The target is an XRE family transcriptional regulator from Clostridium perfringens.

Target sequence: MIMKINNKEYIDKVNELRMLRKRLKLSLKQVGENLNISRSALSQFEAFRATLSNENIKKYERLLEKIQTYR

Starting minibinder: MIEEIKAALAKVDELEKKDFKNLGTLQDTIADEMDEGGVDEAIVDDALEQSSEMHAEGKSLPEINKFLADFARKEIKKALKKAKAAEAAGNN

Here is the predicted structure of the unmutated complex.
Amino acid sequence: MIMKINNKEYIDKVNELRMLRKRLKLSLKQVGENLNISRSALSQFEAFRATLSNENIKKYERLLEKIQTYR
Amino acid sequence: MIEEIKAALAKVDELEKKDFKNLGTLQDTIADEMDEGGVDEAIVDDALEQSSEMHAEGKSLPEINKFLADFARKEIKKALKKAKAAEAAGNN
């Protein structure tokens, strides 16, 4: 699969994850520890400089949904 | 705690001179020193966010290294000042 960093649907997804993370007051360190990814990788993903695997994007979604439910 | 903050500050000066070969190593290395230097996690996130945006804009790794080193030095110095004030107030 060829990844398209500038795809509108992809961009909207990344921005939604970033905004939700910030709304839940979660640091890059906290998310990275939960997903077993580095702070740099997550920061670059959120800035559209790099991508995460589809598996890690899904884990990020599930993590935020879980935290949002319990807060 | 003051000793660890001073050590982190000195380490940042060393890292500014280092020739990093990729952004991730540069970011993670300086972020770890900011942690050791007592910098709040949200502030560390701001540094990483800004440096990622700089890279996306085409800034070079030496330019980003200078930014991160300057940012870390400033914030660690703030943390050092707070730690010294807390010691003077008898929090230890």
């Amino acid at each position: 699969m060829i990844m398209k960093i500038n795809n509108k649907e992809y961009i909207d997804k990344v921005n939604e994850l970033r905004m939700l993370r910030k709304r839940l007051k979660l640091s890059l360190k906290q998310v990275g520890e939960n997903l077993n990814i580095s702070r740099s990788a997550l920061s670059q993903f959120e800035a559209f400089r790099a991508t995460l695997s589809n598996e890690n994007i899904k884990k990020y979604e599930r993590l935020l949904e879980k935290i949002q439910t319990y807060r | 705690m003051i000793e660890e903050i001073k050590a982190a500050l000195a380490k940042v000066d060393e890292l500014e001179k280092k020739d990093f070969k990729n952004l991730g190593t540069l970011q993670d290395t300086i972020a770890d020193e900011m942690d050791e230097g007592g910098v709040d996690e949200a502030i560390v996130d701001d540094a990483l966010e800004q440096s990622s945006e700089m890279h996306a804009e085409g800034k070079s790794l030496p330019e980003i290294n200078k930014f991160l080193a300057d940012f870390a030095r400033k914030e660690i110095k703030k943390a050092l000042k707070k730690a010294k004030a807390a010691e003077a107030a008898g929090n230890n």

All structures here are computed, and each reported effect rests on a prediction model's score for the interface, with nothing measured.

## Mutant 1: H55F

Replacing His55 on the binder's helix 3 leaves predicted binding essentially unchanged. Histidine lies against the target's Arg49 and hydrogen-bonds to it. Phenylalanine keeps only the packing, so that bond appears dispensable. The starting design remains the template, the best design so far.

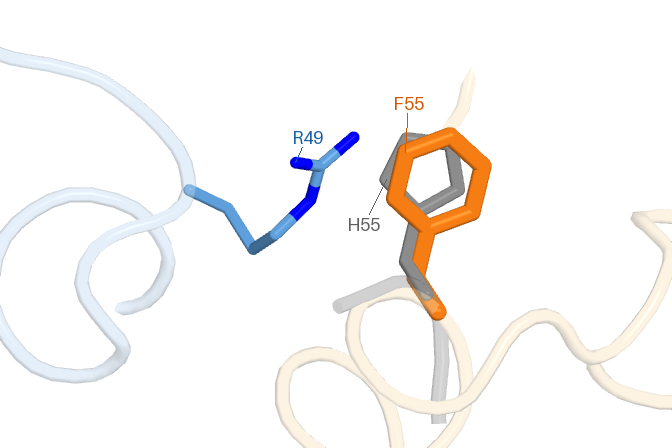
H55F beside the target's Arg49, with the old side chain gray, the new one orange and target residues blue. Throughout, dashed lines are the polar contacts of just the one model drawn; the text follows the consensus of the predictions, so the two can differ.

## Mutant 2: D45M

This helix 3 mutant is predicted to bind much more weakly. Asp45 forms a salt bridge with the target's Arg21, hydrogen-bonds to the Leu28 backbone and rests against Ser27 and Leu28. Methionine cannot replace the carboxylate's polar interactions, which may be why the binder can no longer be placed reliably.

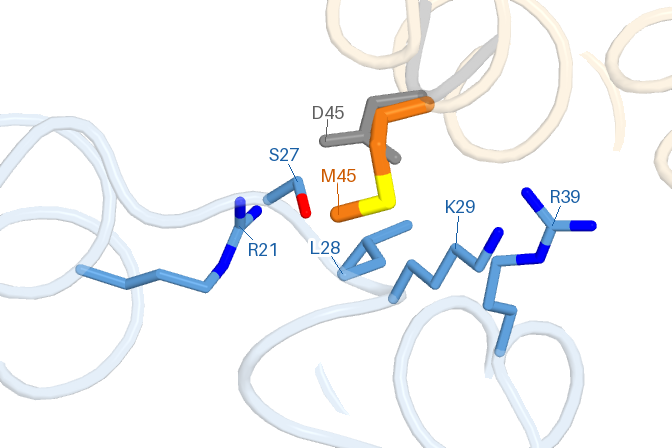
D45M laid onto the template's pose, near target Arg21, Leu28 and Arg39.

## Mutant 3: L23K and Q27N

With these two helix 2 replacements, the modelled interface deteriorates sharply. In the template, Leu23 touches the target's Gln44, while Gln27 hydrogen-bonds to Gln44 and lies against Ser40. The mutant has no dependable docking position. The added charge, the shorter amide or both could be responsible.

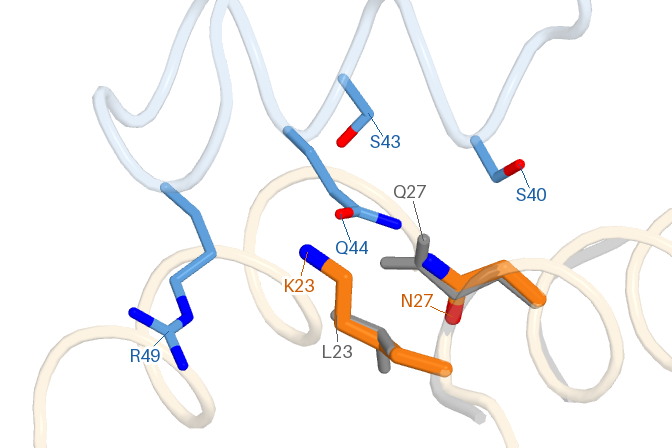
L23K and Q27N overlaid on the template's pose, with target Ser40, Ser43, Gln44 and Arg49.

## Mutant 4: D35S

Serine at this helix 2 position outperforms aspartate in silico. Asp35 forms salt bridges with the target's Lys29 and Arg39, whereas Ser35 simply hydrogen-bonds to Arg39. The binder's Ala31 now meets Arg39, and its Glu41 trades a hydrogen bond to Ser27 for contact with Lys29 and a salt bridge to Arg39. Removing one acid may let another serve this basic patch better. This mutant becomes the template.

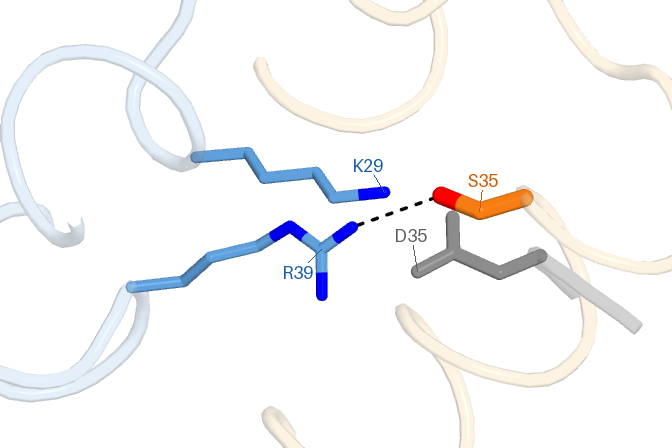
D35S with the target's Lys29 and Arg39.

## Mutant 5: D28S

This replacement on helix 2 is predicted to bind far worse. Asp28 sits against the target's Ser40, hydrogen-bonding to both its side chain and its backbone. Serine only grazes Ser38 and Ser40, and new hydrogen bonds from the binder's Gln27 and Ala31 do not compensate. The site seems to need a carboxylate's reach and its two accepting oxygens.

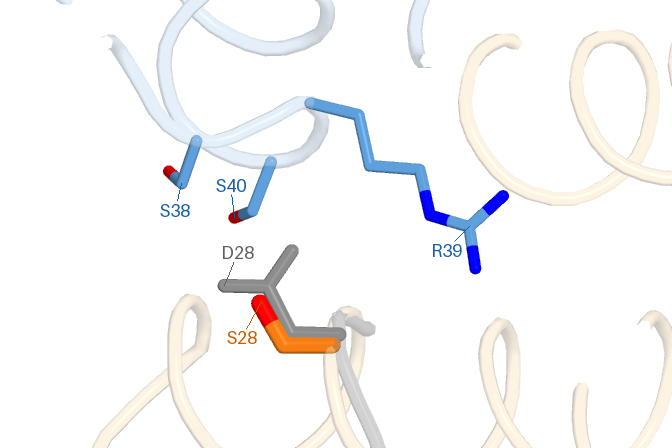
D28S beside target Ser38, Arg39 and Ser40.

## Mutant 6: I30Q and H55D

The modelled interface improves with this pair. Position 30, on helix 2, makes no lasting contact with the target as either residue. At position 55, a hydrogen bond to the target's Arg49 becomes a salt bridge. The charges are complementary, but the gain cannot be assigned to either replacement alone. Both enter the template.

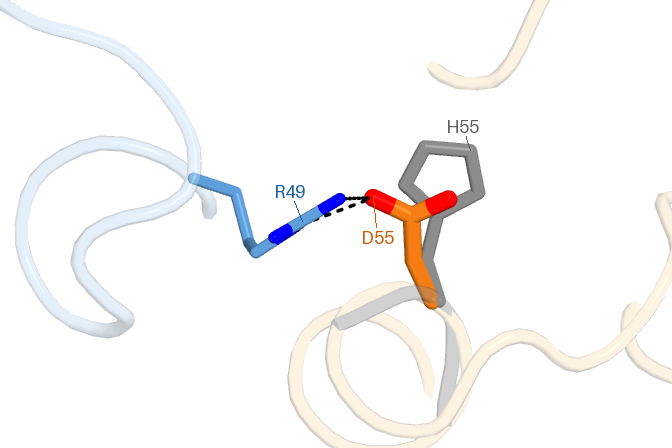
H55D next to the target's Arg49.

## Mutant 7: G24E and E49D

Together, these replacements are far inferior by the score. On helix 2, Gly24 hydrogen-bonds through its backbone to the target's Ser40. Glu24 instead bonds to Ser38 and leans on Ser40, while the binder's Asp28 loses its bond to the Ser40 side chain and Gln27 its bond to Gln44. On helix 3, Asp49 keeps the salt bridge to target Lys22 and adds one to Arg18, but approaches the target's negative Glu46. Disturbed hydrogen bonds and charge repulsion are both plausible costs.

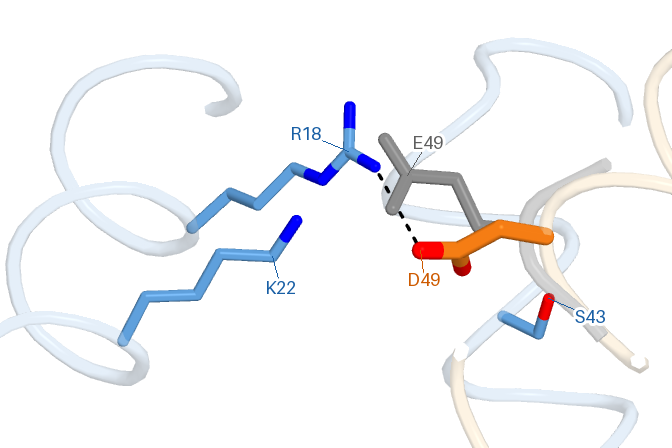
E49D among target Arg18, Lys22 and Ser43.

## Mutant 8: E41D

Shortening this helix 3 acid is predicted to weaken binding. Glu41 touches the target's Lys29 and pairs with Arg39, but Asp41 contacts only Ser27. The charge is the same, so the likely problem is reach: aspartate is one methylene shorter.

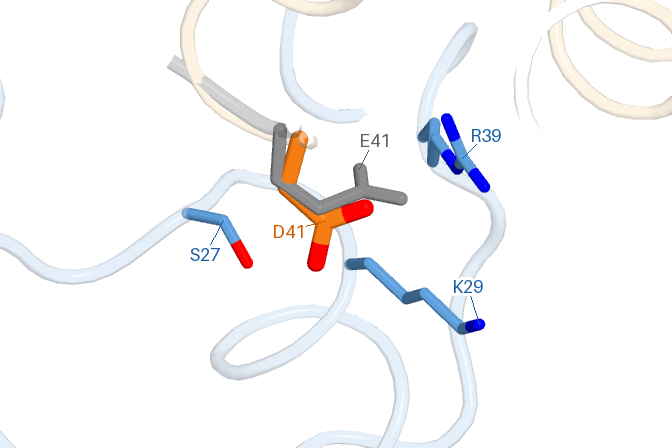
E41D with target Ser27, Lys29 and Arg39.

## Mutant 9: Q27M

Methionine performs about as well as glutamine in silico. It gives up the hydrogen bond to the target's Gln44 but lies against both Ser40 and Gln44, while the binder's Leu23 and Leu48 lose contact with Gln44 and Leu28, respectively. Packing by a similarly long side chain can apparently stand in for the bond. The template keeps Gln27.

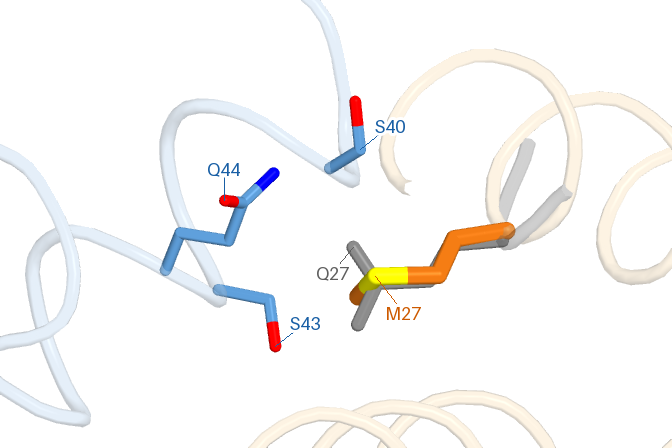
Q27M near target Ser40, Ser43 and Gln44.

## Mutant 10: S52N

This helix 3 mutant is predicted to bind more tightly. Ser52 hydrogen-bonds to the target's Ser43. Asn52 bonds to both the side chain and backbone of Ser43 and also contacts Gln44 and Ala47. An amide reaches further and can both donate and accept, which probably suits this polar site. The binder's Leu48 now packs against Ser43, losing its backbone bond there and its contact with Leu28, and Leu23 leaves Gln44. Asn52 joins the template.

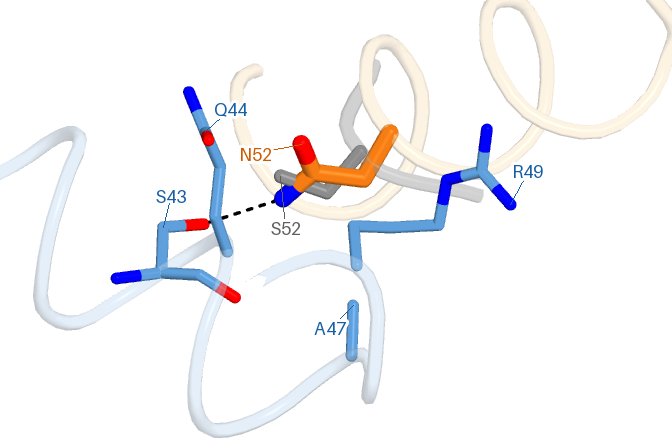
S52N with target Ser43, Gln44, Ala47 and Arg49.

## Mutant 11: D55S

The score hardly moves with this replacement. Serine loses the salt bridge and scarcely reaches the target's Arg49. That ion pair therefore seems to contribute little in this template, a reason for caution in crediting it with the gain in mutant 6. Asp55 stays.

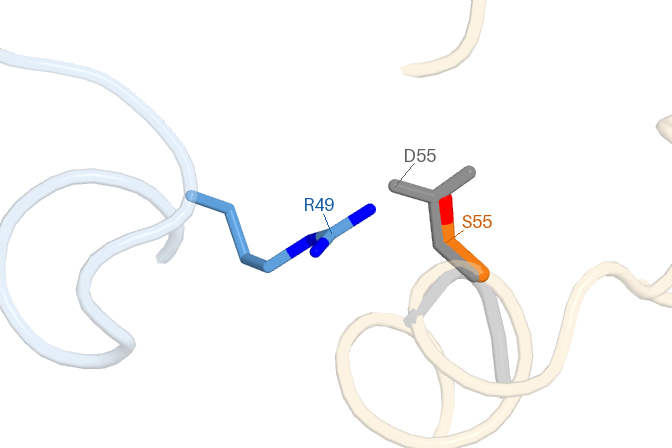
D55S beside the target's Arg49.

## Mutant 12: L48P

Proline here underperforms badly in silico. Leu48 packs against the target's Arg39 and Ser43, whereas Pro48 merely brushes Leu28 and Ser43. The binder's Glu49 gains a salt bridge to Arg21 but comes near the target's Glu46. Proline lacks a backbone NH, so it may distort helix 3 as well as remove hydrophobic bulk.

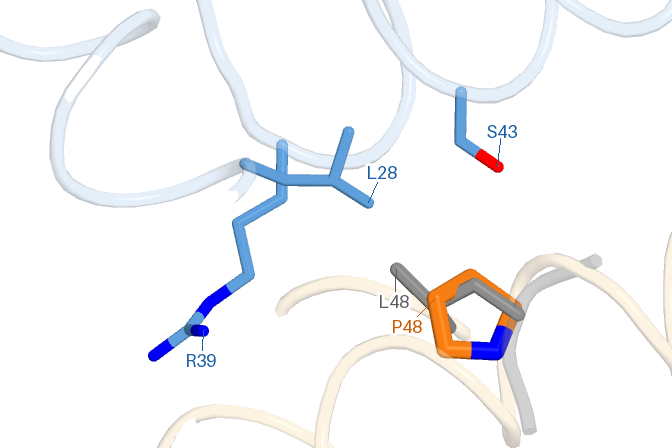
L48P among target Leu28, Arg39 and Ser43.

## Mutant 13: E41K

Reversing this charge is predicted to make binding much worse. The template's Glu41 lies against the target's Ser27 and Lys29 and forms a salt bridge with Arg39. With lysine, no convincing arrangement of the complex emerges, consistent with repulsion from Lys29 and Arg39 on top of the lost ion pair.

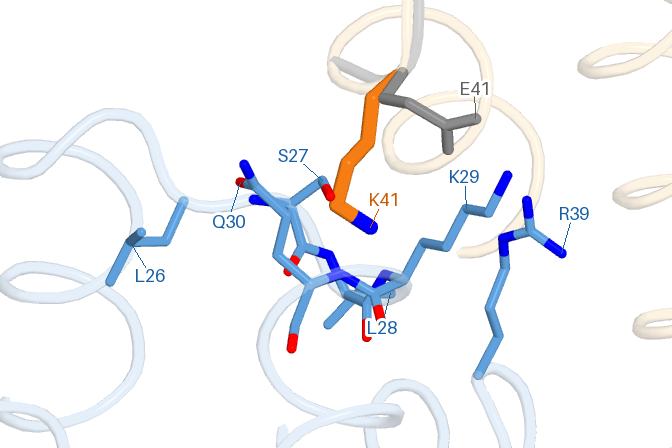
E41K laid onto the template's pose, near target Ser27, Lys29 and Arg39.

## Mutant 14: G24F

The phenylalanine mutant is inferior by the score. Its ring contacts the target's Ser40, Ala41 and Gln44, but the backbone hydrogen bond from position 24 to Ser40 disappears. The binder's Asp28 also loses the Ser40 side chain, bonding instead to Ser38 and the Arg39 backbone. The similar shift in mutant 7 suggests that glycine leaves room for the preferred approach to Ser40.

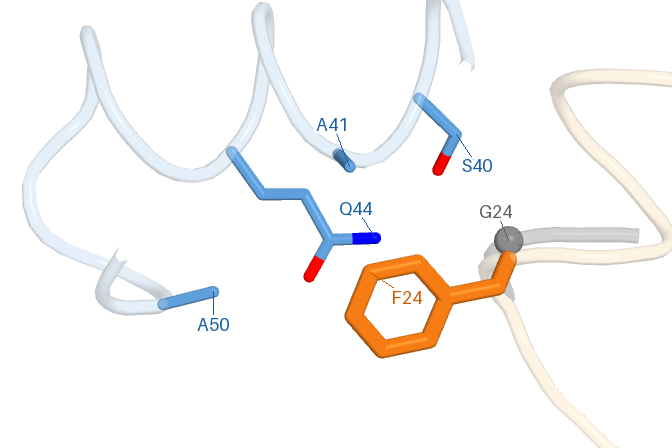
G24F with target Ser40, Ala41, Gln44 and Ala50.

## Mutant 15: D32V and N52M

The modelled interface deteriorates with these replacements. On helix 2, Asp32 forms a salt bridge with the target's Arg39, which valine hardly touches. Met52 spreads over target Ser43, Gln44, Ala47 and Arg49 but lacks asparagine's hydrogen bonds, and the binder's Leu48 and Ala56 lose contact with Ser43 and Arg49, respectively. Both replacements remove polar interactions, and their costs cannot be separated.

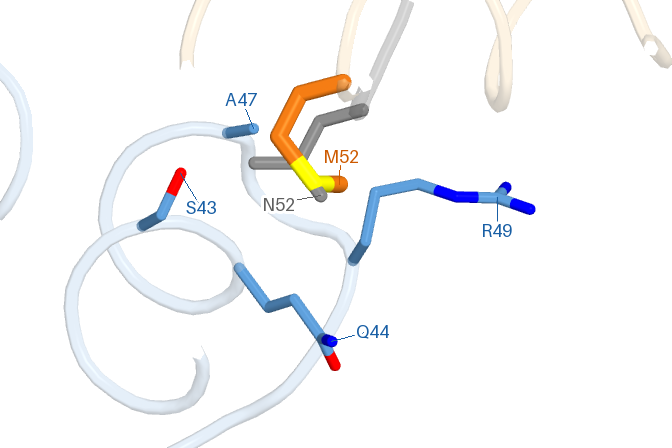
N52M against target Ser43, Gln44, Ala47 and Arg49.

## Mutant 16: D28T

Threonine at position 28 is predicted to bind more weakly. Like serine, it makes only glancing contact with the target's Ser38 and Ser40. The binder's Gln27 gains a hydrogen bond to Ser40, but Gly24 loses its own. Again, a short hydroxyl side chain seems a poor substitute for the carboxylate.

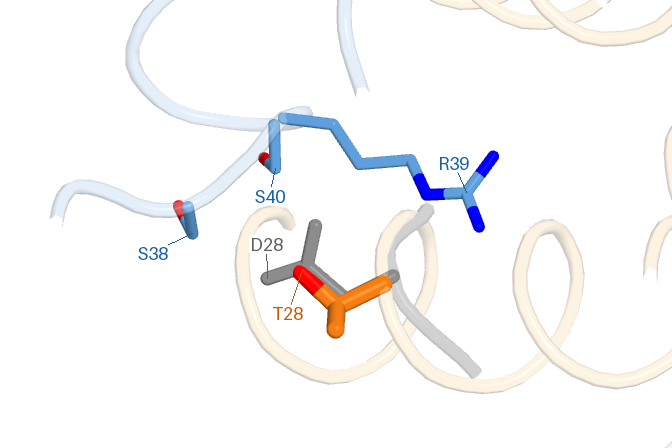
D28T beside target Ser38, Arg39 and Ser40.

## Mutant 17: E41Y

This mutant underperforms the template in silico. Tyr41 hydrogen-bonds to the backbone of the target's Lys25 and rests on Lys25 and Ser27. However, Arg39 loses its interactions with the binder's Glu41, Asp32 and Ser35, gaining only a backbone bond from Ala31. All the replacements tried at position 41 point to a need for both length and negative charge.

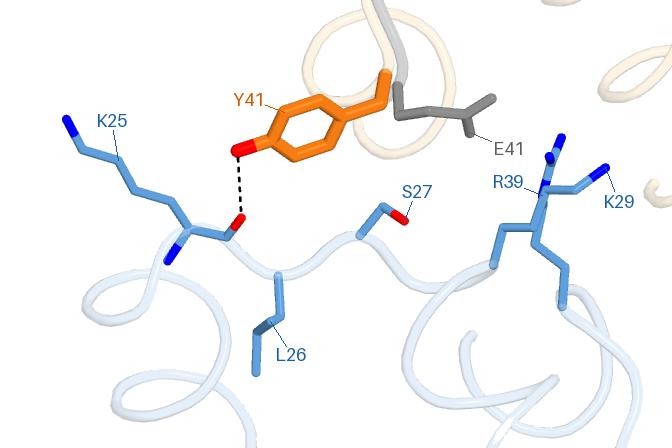
E41Y near target Lys25, Ser27, Lys29 and Arg39.

## Mutant 18: E49R

Predicted binding stays about level after this charge reversal. Glu49 pairs with the target's Lys22, while the new arginine only skims Ser43, and the binder's Asn52 gains contact with the target's Arg49. The Lys22 salt bridge thus appears optional. The template retains Glu49.

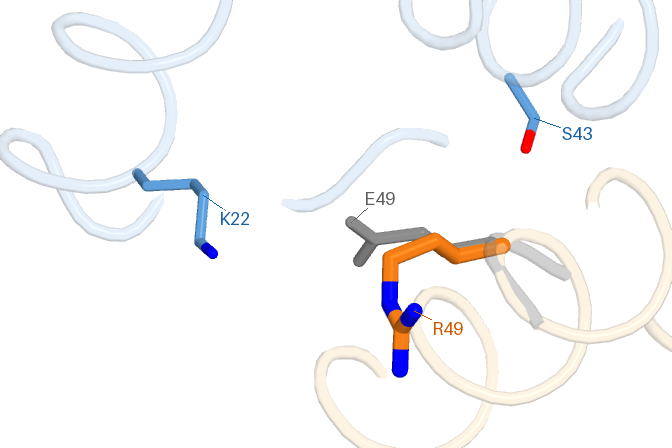
E49R with target Lys22 and Ser43.

## Mutant 19: D55E

The longer acid is neither superior nor inferior by the score. Glutamate preserves the salt bridge to the target's Arg49, in keeping with a tolerant position. The template is unchanged.

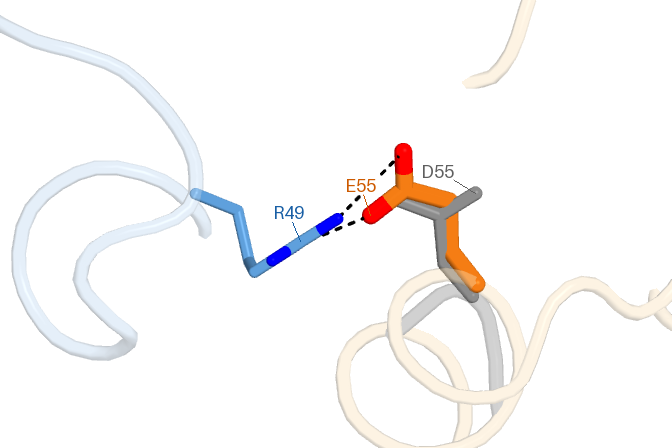
D55E next to the target's Arg49.

## The best design

Mutant 10, carrying I30Q, D35S, S52N and H55D, is the best overall. It has a confidently modelled interface and is predicted to bind far better than the starting design.

Final sequence: MIEEIKAALAKVDELEKKDFKNLGTLQDTQADEMSEGGVDEAIVDDALEQSNEMDAEGKSLPEINKFLADFARKEIKKALKKAKAAEAAGNN

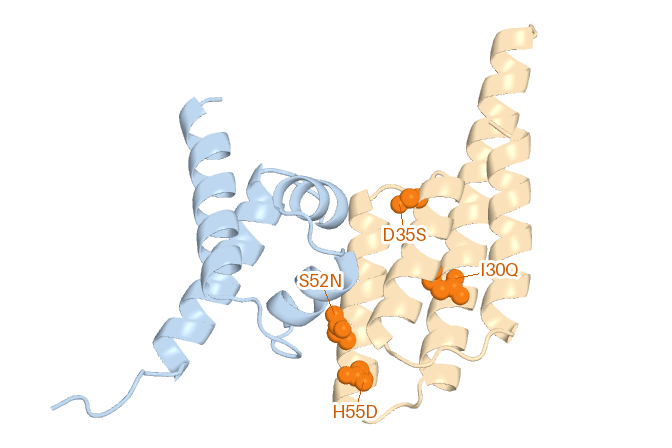
The final complex, with the target pale blue, the binder pale orange and side chains that differ from the start as orange spheres.

## What the target wants

The predictions favor well-placed polar side chains on binder helices 2 and 3. Asp28 engages the target's Ser40, with Gly24 leaving room nearby. Glu41 supplies a long acid for Lys29 and Arg39, and Asp45 pairs with Arg21 and the Leu28 backbone. Asn52 offers an amide to Ser43, while Leu48 provides hydrophobic packing against Arg39 and Ser43. Near Arg39, serine is preferred to aspartate at binder position 35; Asp32 also pairs with that arginine, though its value is not tested alone.

Binder position 27 accepts glutamine or methionine, position 49 tolerates a charge reversal, and position 55 is permissive. The predictions argue against bulk at 24, short hydroxyl side chains at 28, a shorter, aromatic or positive residue at 41, methionine in place of the acid at 45, and proline at 48.